Designing a minibinder for the sulfurtransferase Tum1

How does a small protein get a grip on a surface where oily side chains lie scattered among charged and polar ones? Covering the oily parts is generally favorable, but stripping water from a charge is costly unless a partner takes its place. That is the problem posed by a patch of loops and helices on Tum1, a probable 3-mercaptopyruvate sulfurtransferase from Schizosaccharomyces pombe. All structures and binding outcomes here are computed, and none is measured.

The target sequence: MFSVGKKISFILPIKGVLQKLKDNAQKTVLLDATWYLPTDTKNGKKEYLESRLPGAQYFDIDEAKDHKNPLPHMLPPADEFASYVGKLGIDRNTNVIIYDRKGFFSSPRVFWTFKVFGHEHVFLFPNAFNAWKTEGLELETGEPRTPKPVVYEGAKLNKDLVASFDDIVKVIESPDAAGVHIVDARAHERFLGNVPESRPGLASGHIPTSINIPFTETTAAGITAPKPEEDLEKVFSSHGLTDKSVPIITSCGSGVTASVLFAALKECGFKDVRVYDESWSGYGKRANEDSSLLATGP

The starting binder, 80 residues long: DKYVRIRISGVDPEILRMFAEEVQRIAEKYGVKVEIYVDGDTIEITLRGLSEDTAEWLIMELRWLAYELGIKVEVEFRKE

In silico complex, binder last:
């Protein structure tokens, strides 16, 4: 009789990060995925160029996107993803460790993107800069290191990790038969429809049948880290998410926070989790034109 | 005891009112006491009567609210 090994977490503390960086058997690349809203005065690429974890490459969410789609941050075509990450020195066998300066905000979006295209050796490093400093380790400054480009083979969109608008409509049209939870990561007042959306032309409210778990319920110390797994389990169970085999679709409105829920759900062992990539940016416009797509209140 | 403090300066008064109104709605939802102090251009909002877990959640929600309204806030959590 074998004992089954412990669950391997994709969320790494600094000790796990340092262990992978020391491992000569498999290449490891650090990615700085720092991203700020267009309304913020900070710029993630500018900060990366000033300082970074040693050897880190920058992953630009606003560059690695579908440039033919007017919606923000939509997944790029698989061949463009492969070309993009190959230029960063990442092939299919590379360990990718992703951090962002806010801690646990935009890095889950990049994590999800890698998973969508079939990259399994991908990990999250929350609270990276504070953890690095606490260990007494130096940042890299000056000109970033230039990676040797490689060919990334086998990128293919995994439909099991992405939900479309049509997938949402199927859930709405047959809620009893669907057996799918739609989970909205937005702030509660946006979910209720009690405040206007920041962009004009978007309805105020939520997808019918959806439940609200603001992504901040899954984070600690601001947005610097996810809550410990046992606390995440309490968050999800308090919202009725106890059966880990039930399909879940996460959605948001800011372009990234649905992926924070994706990572938190996967850490807790939920087996079937998809991100609705359009989120409220696409859905809210349709719901403004068709009230049957819109719910308000609890 | 425990409190969350929000400090805001140099913000359009209408946006600040919207922020303060939403902070009050959040506080009422969780049974948290709200104190507001105005000093010139600066508003200081203190939320009391909360557990450590509630405080962490409130701070995250407040930061998201500030983000959506385009304002920068200083948010702190303290034990007295």

This first baseline has no reliable predicted placement on the target. Each candidate makes substitutions in the baseline, the best binder so far, and is compared with it.

Q: What do E22M, M60F and Y67W do together?

A: They are expected to make no difference. Even with two larger aromatic side chains on helix 2, the binder cannot be placed reliably, so the baseline stays.

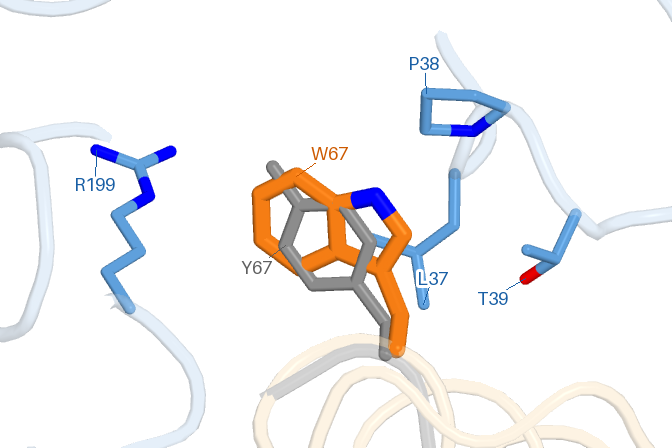
Y67W near target L37, P38, T39 and R199, with the old binder overlaid on the new pose, the old side chain gray, the new one orange and target residues blue. The close-ups each come from a single predicted structure, whose polar contacts are dashed; the text goes by what most predictions agree on, which may be fewer bonds.

Q: What about pairing M60F with M18K?

A: The prediction is just as poor. There are still no trustworthy contacts to interpret, and neither substitution is kept.

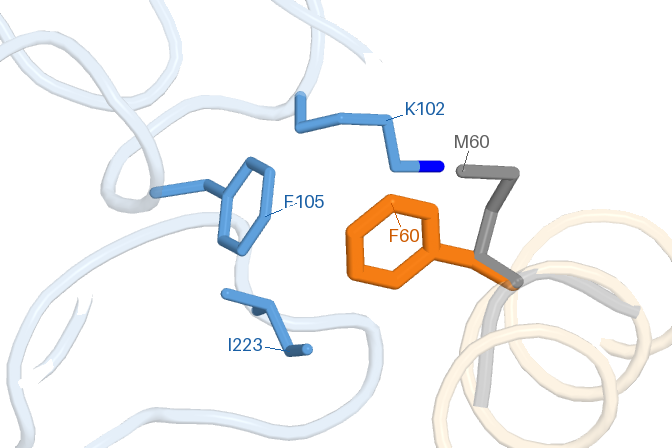
M60F near target K102, F105 and I223, with the old binder overlaid on the new pose.

Q: And M60F with E61Y?

A: This pair is expected to help greatly, and it becomes the baseline. The binder now has a defined placement, with F60 against target Y36, F105 and I223, and Y61 against target T216.

Phenylalanine plausibly suits that hydrophobic cluster, and tyrosine is easier to bury than charged glutamate. M60F did not rescue the earlier candidates, which points to E61Y or the combination, but E61Y is never tried alone.

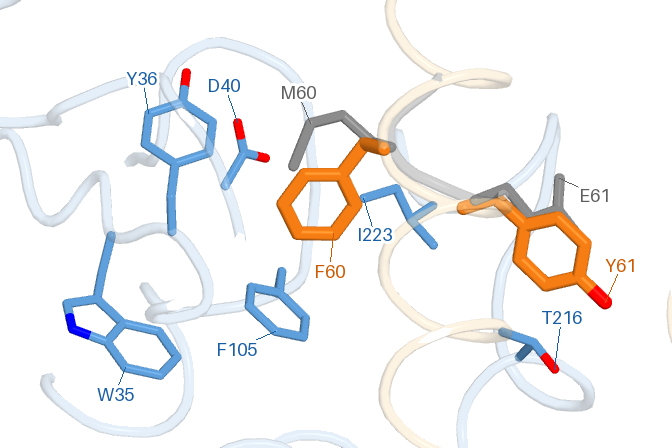
M60F and E61Y near target Y36, F105, T216 and I223, with the old binder overlaid on the new pose.

Q: How do D12N and M18K fare?

A: They are expected to help, and both carry forward. On helix 1, binder M18 already rested against target E189. Lysine keeps that contact and adds a salt bridge, a likely source of the gain, though the substitutions are not separated. Binder loop position 12 has no lasting contact before or after.

Elsewhere, binder I15 reaches target E189, while target K102 gains packing from binder F60 and loses its salt bridge to binder E56.

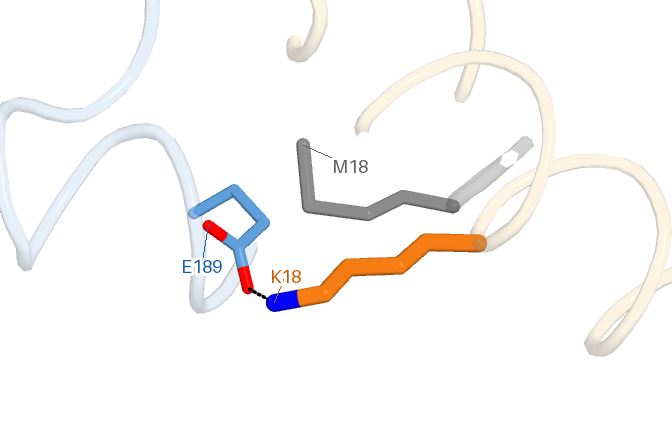
M18K beside target E189.

Q: What comes of I15L, D39E, G40N and D53Y?

A: Little change is expected, so the baseline stands. Binder D53 only grazed target N130, whereas Y53 lies against target N127, N130 and T224 and hydrogen bonds to N127 and T224. Losses may offset this: binder position 15 leaves target V195, and binder E68 stops packing against target R190. Binder positions 39 and 40 stay out of steady contact.

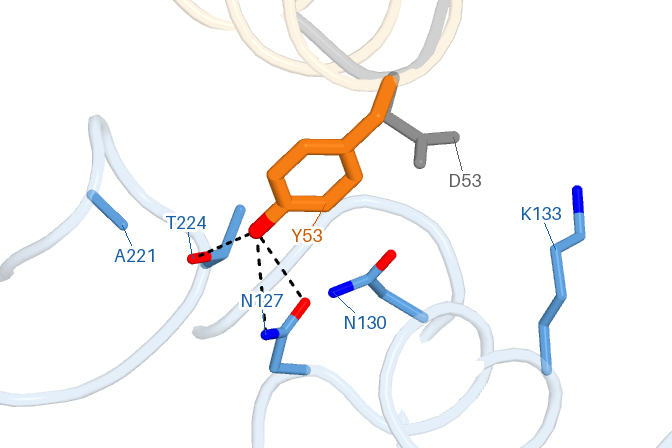
D53Y among target N127, N130, K133, A221 and T224.

Q: What does reversing a charge with K29E do?

A: It is expected neither to help nor to hurt, and is not kept. Neither side chain engages the target consistently from this spot on helix 1. Binder Y30 and E56 pick up contacts with target A221 and K42 respectively, without evident benefit.

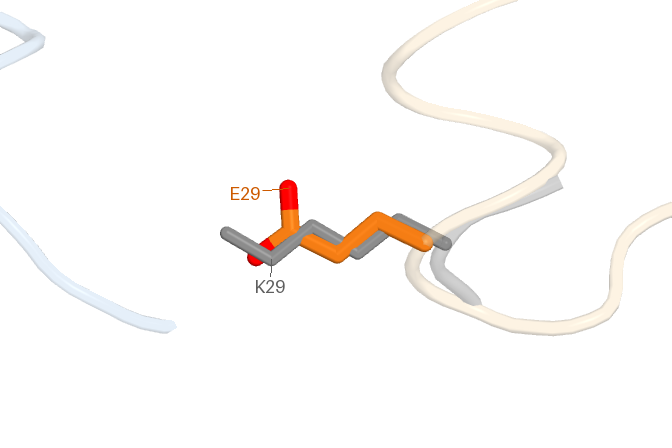
K29E, with no target residue near enough to draw.

Q: How does W57T, on helix 2, turn out?

A: It is expected to hurt slightly, so tryptophan stays. The broad ring covered target A221, G222 and T224, while threonine reaches only T224. Reduced coverage of this loop probably explains the cost, although binder E68 also loses its packing against target R190.

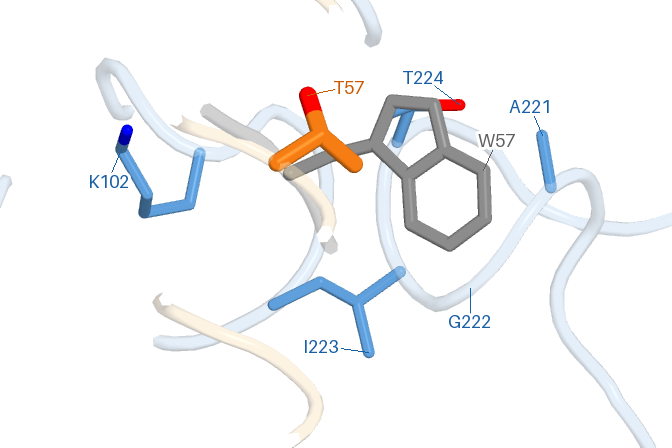
W57T near target K102, A221, G222, I223 and T224.

Q: What is the effect of V32I?

A: Essentially none is expected, and the baseline holds. This binder loop position makes no steady target contact with either side chain. Contacts elsewhere shift in both directions.

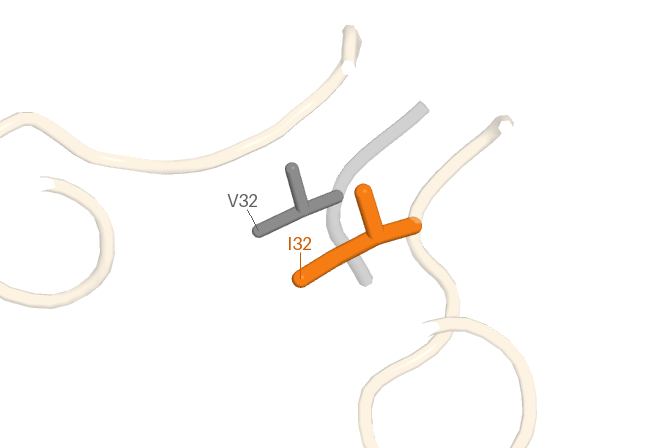
V32I, with no target residue near enough to draw.

Q: What happens with I15L, E22Q and L69M?

A: The trio is expected to help slightly and becomes the baseline. Binder position 15 still touches target E189 and V195, position 69 still touches target E189, and position 22 still lacks a steady partner. Binder E56 regains its salt bridge with target K102, but contacts at the substituted positions do not explain the gain.

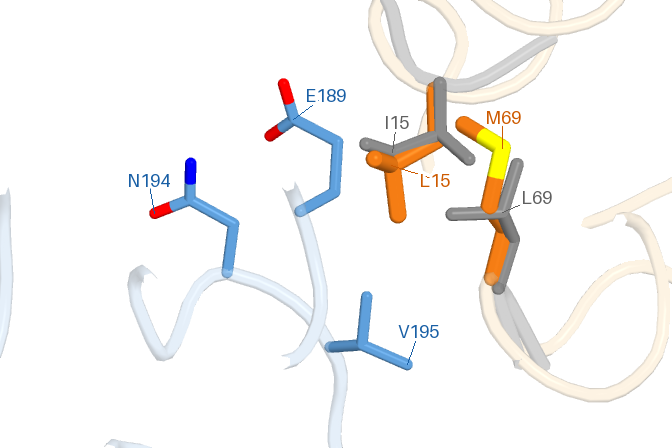
I15L and L69M near target E189, N194 and V195.

Q: How about G40N, S51D and D53Y?

A: The expected effect is neutral, and none is kept. In this baseline, binder D53 forms a salt bridge with target K133. Tyrosine exchanges it for a hydrogen bond to target N127 and packing against N127, N130 and T224, apparently an even trade. The two binder loop positions have no stable contacts either way.

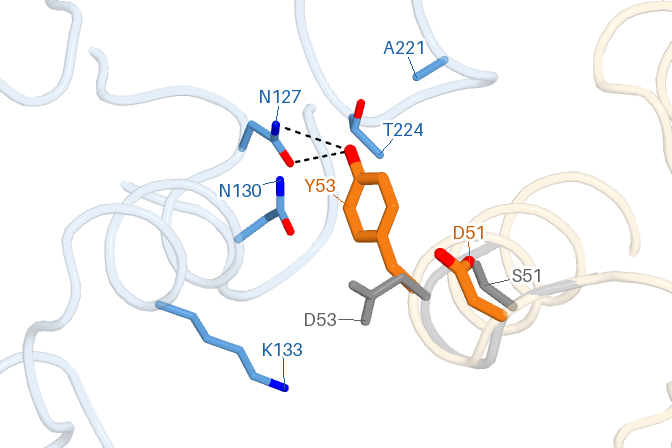
D53Y and S51D, shown with target N127, N130, K133, A221 and T224.

Q: What if G40N and D53Y come with E44T instead?

A: Again the prediction hardly moves, leaving the baseline in place. Binder Y53 hydrogen bonds to both target N127 and T224, but salt bridges to target K133 and K102 disappear, perhaps cancelling the benefit. Binder positions 40 and 44, the latter on strand 3, remain unengaged.

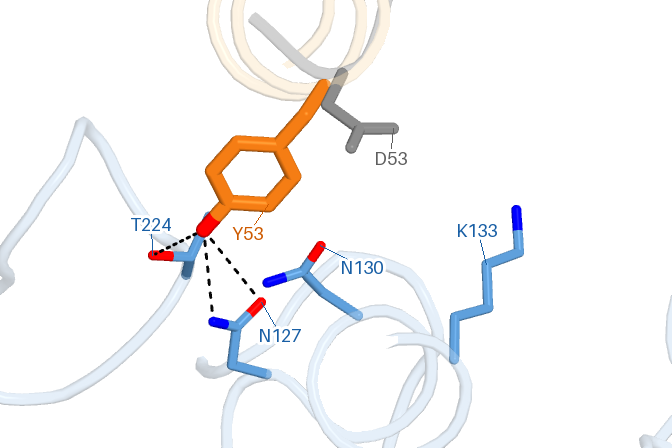
D53Y beside target N127, N130, K133 and T224.

Q: Where do F60S and R63K lead?

A: Together they are expected to leave binding about the same, and are not adopted. Binder S60 keeps the contact with target I223 and touches K102, but gives up target Y36 and F105. Binder K63 adds a salt bridge to target D40, which arginine only leaned against. That bridge may compensate for the missing ring, or the ring may matter less than its contacts suggest.

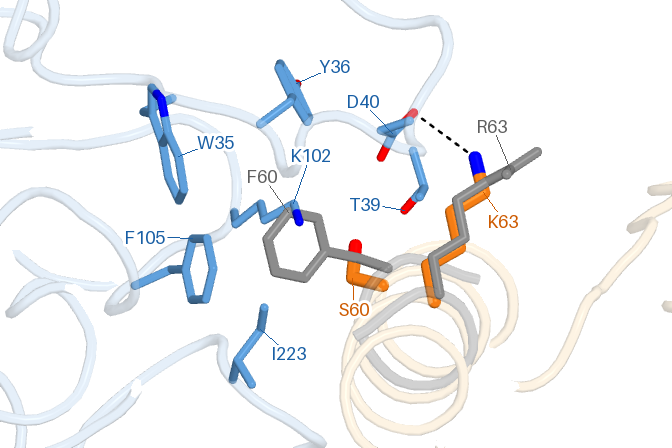
F60S and R63K near target Y36, D40, K102, F105 and I223.

Q: What results from Q22E, E44T and D53Y?

A: No appreciable help or harm is expected, so the baseline remains. Binder position 53 swaps its bridge to target K133 for a hydrogen bond to N127 and packing against N130. Binder positions 22 and 44 have no regular target partner before or after.

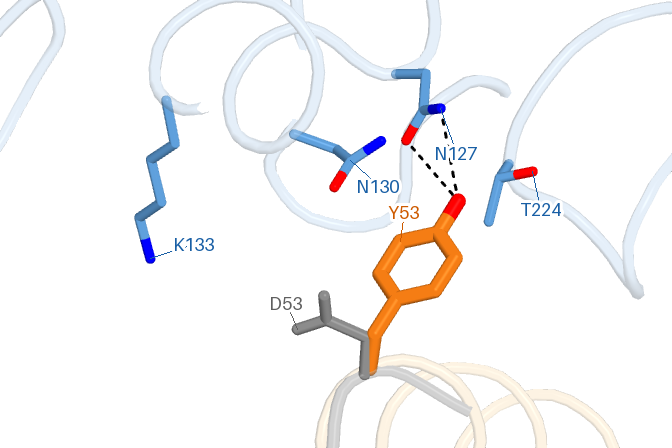
D53Y near target N127, N130, K133 and T224.

Q: How does D41G combine with D53Y?

A: This candidate is expected to match the baseline and is set aside. Binder Y53 again packs and hydrogen bonds around target N127 and T224, while the bridges to target K133 and K102 are lost. Binder loop position 41 makes no persistent contact with either residue.

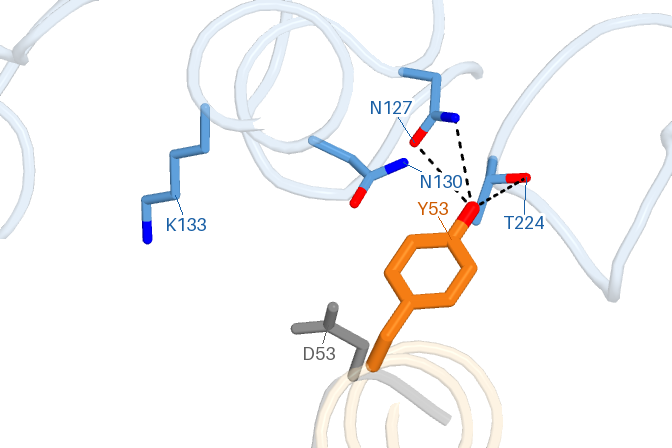
D53Y with target N127, N130, K133 and T224.

The best design overall carries D12N, I15L, M18K, E22Q, M60F, E61Y and L69M. It has a confidently modelled interface and is predicted to bind far better than the start.

Its sequence: DKYVRIRISGVNPELLRKFAEQVQRIAEKYGVKVEIYVDGDTIEITLRGLSEDTAEWLIFYLRWLAYEMGIKVEVEFRKE

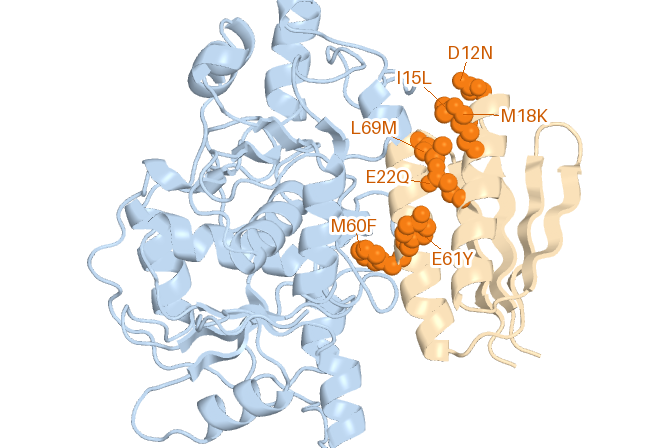
The final complex, with the target pale blue, the binder pale orange and side chains that differ from the start as orange spheres.

The predictions favor an aromatic face on binder helix 2. F60 meets target Y36, F105 and I223, Y61 meets target T216, and W57 covers target G222 and T224. Binder W64, never varied, sits against target L37, F105, A187, F215 and T216, while binder Y67 lies along target L37 to T39.

Around that face, they favor complementary charges. Binder K18 pairs with target E189, which also contacts the binder's nonpolar L15 and M69. Binder D53, E56 and E68 pair with target K133, K102 and R190 respectively. There is some latitude: candidates with tyrosine at 53 come out even, as does serine at 60 alongside lysine at 63. The predictions argue against shrinking W57 to threonine, against expecting much from lone substitutions away from the interface, and against assuming that extra contacts help when they displace a salt bridge.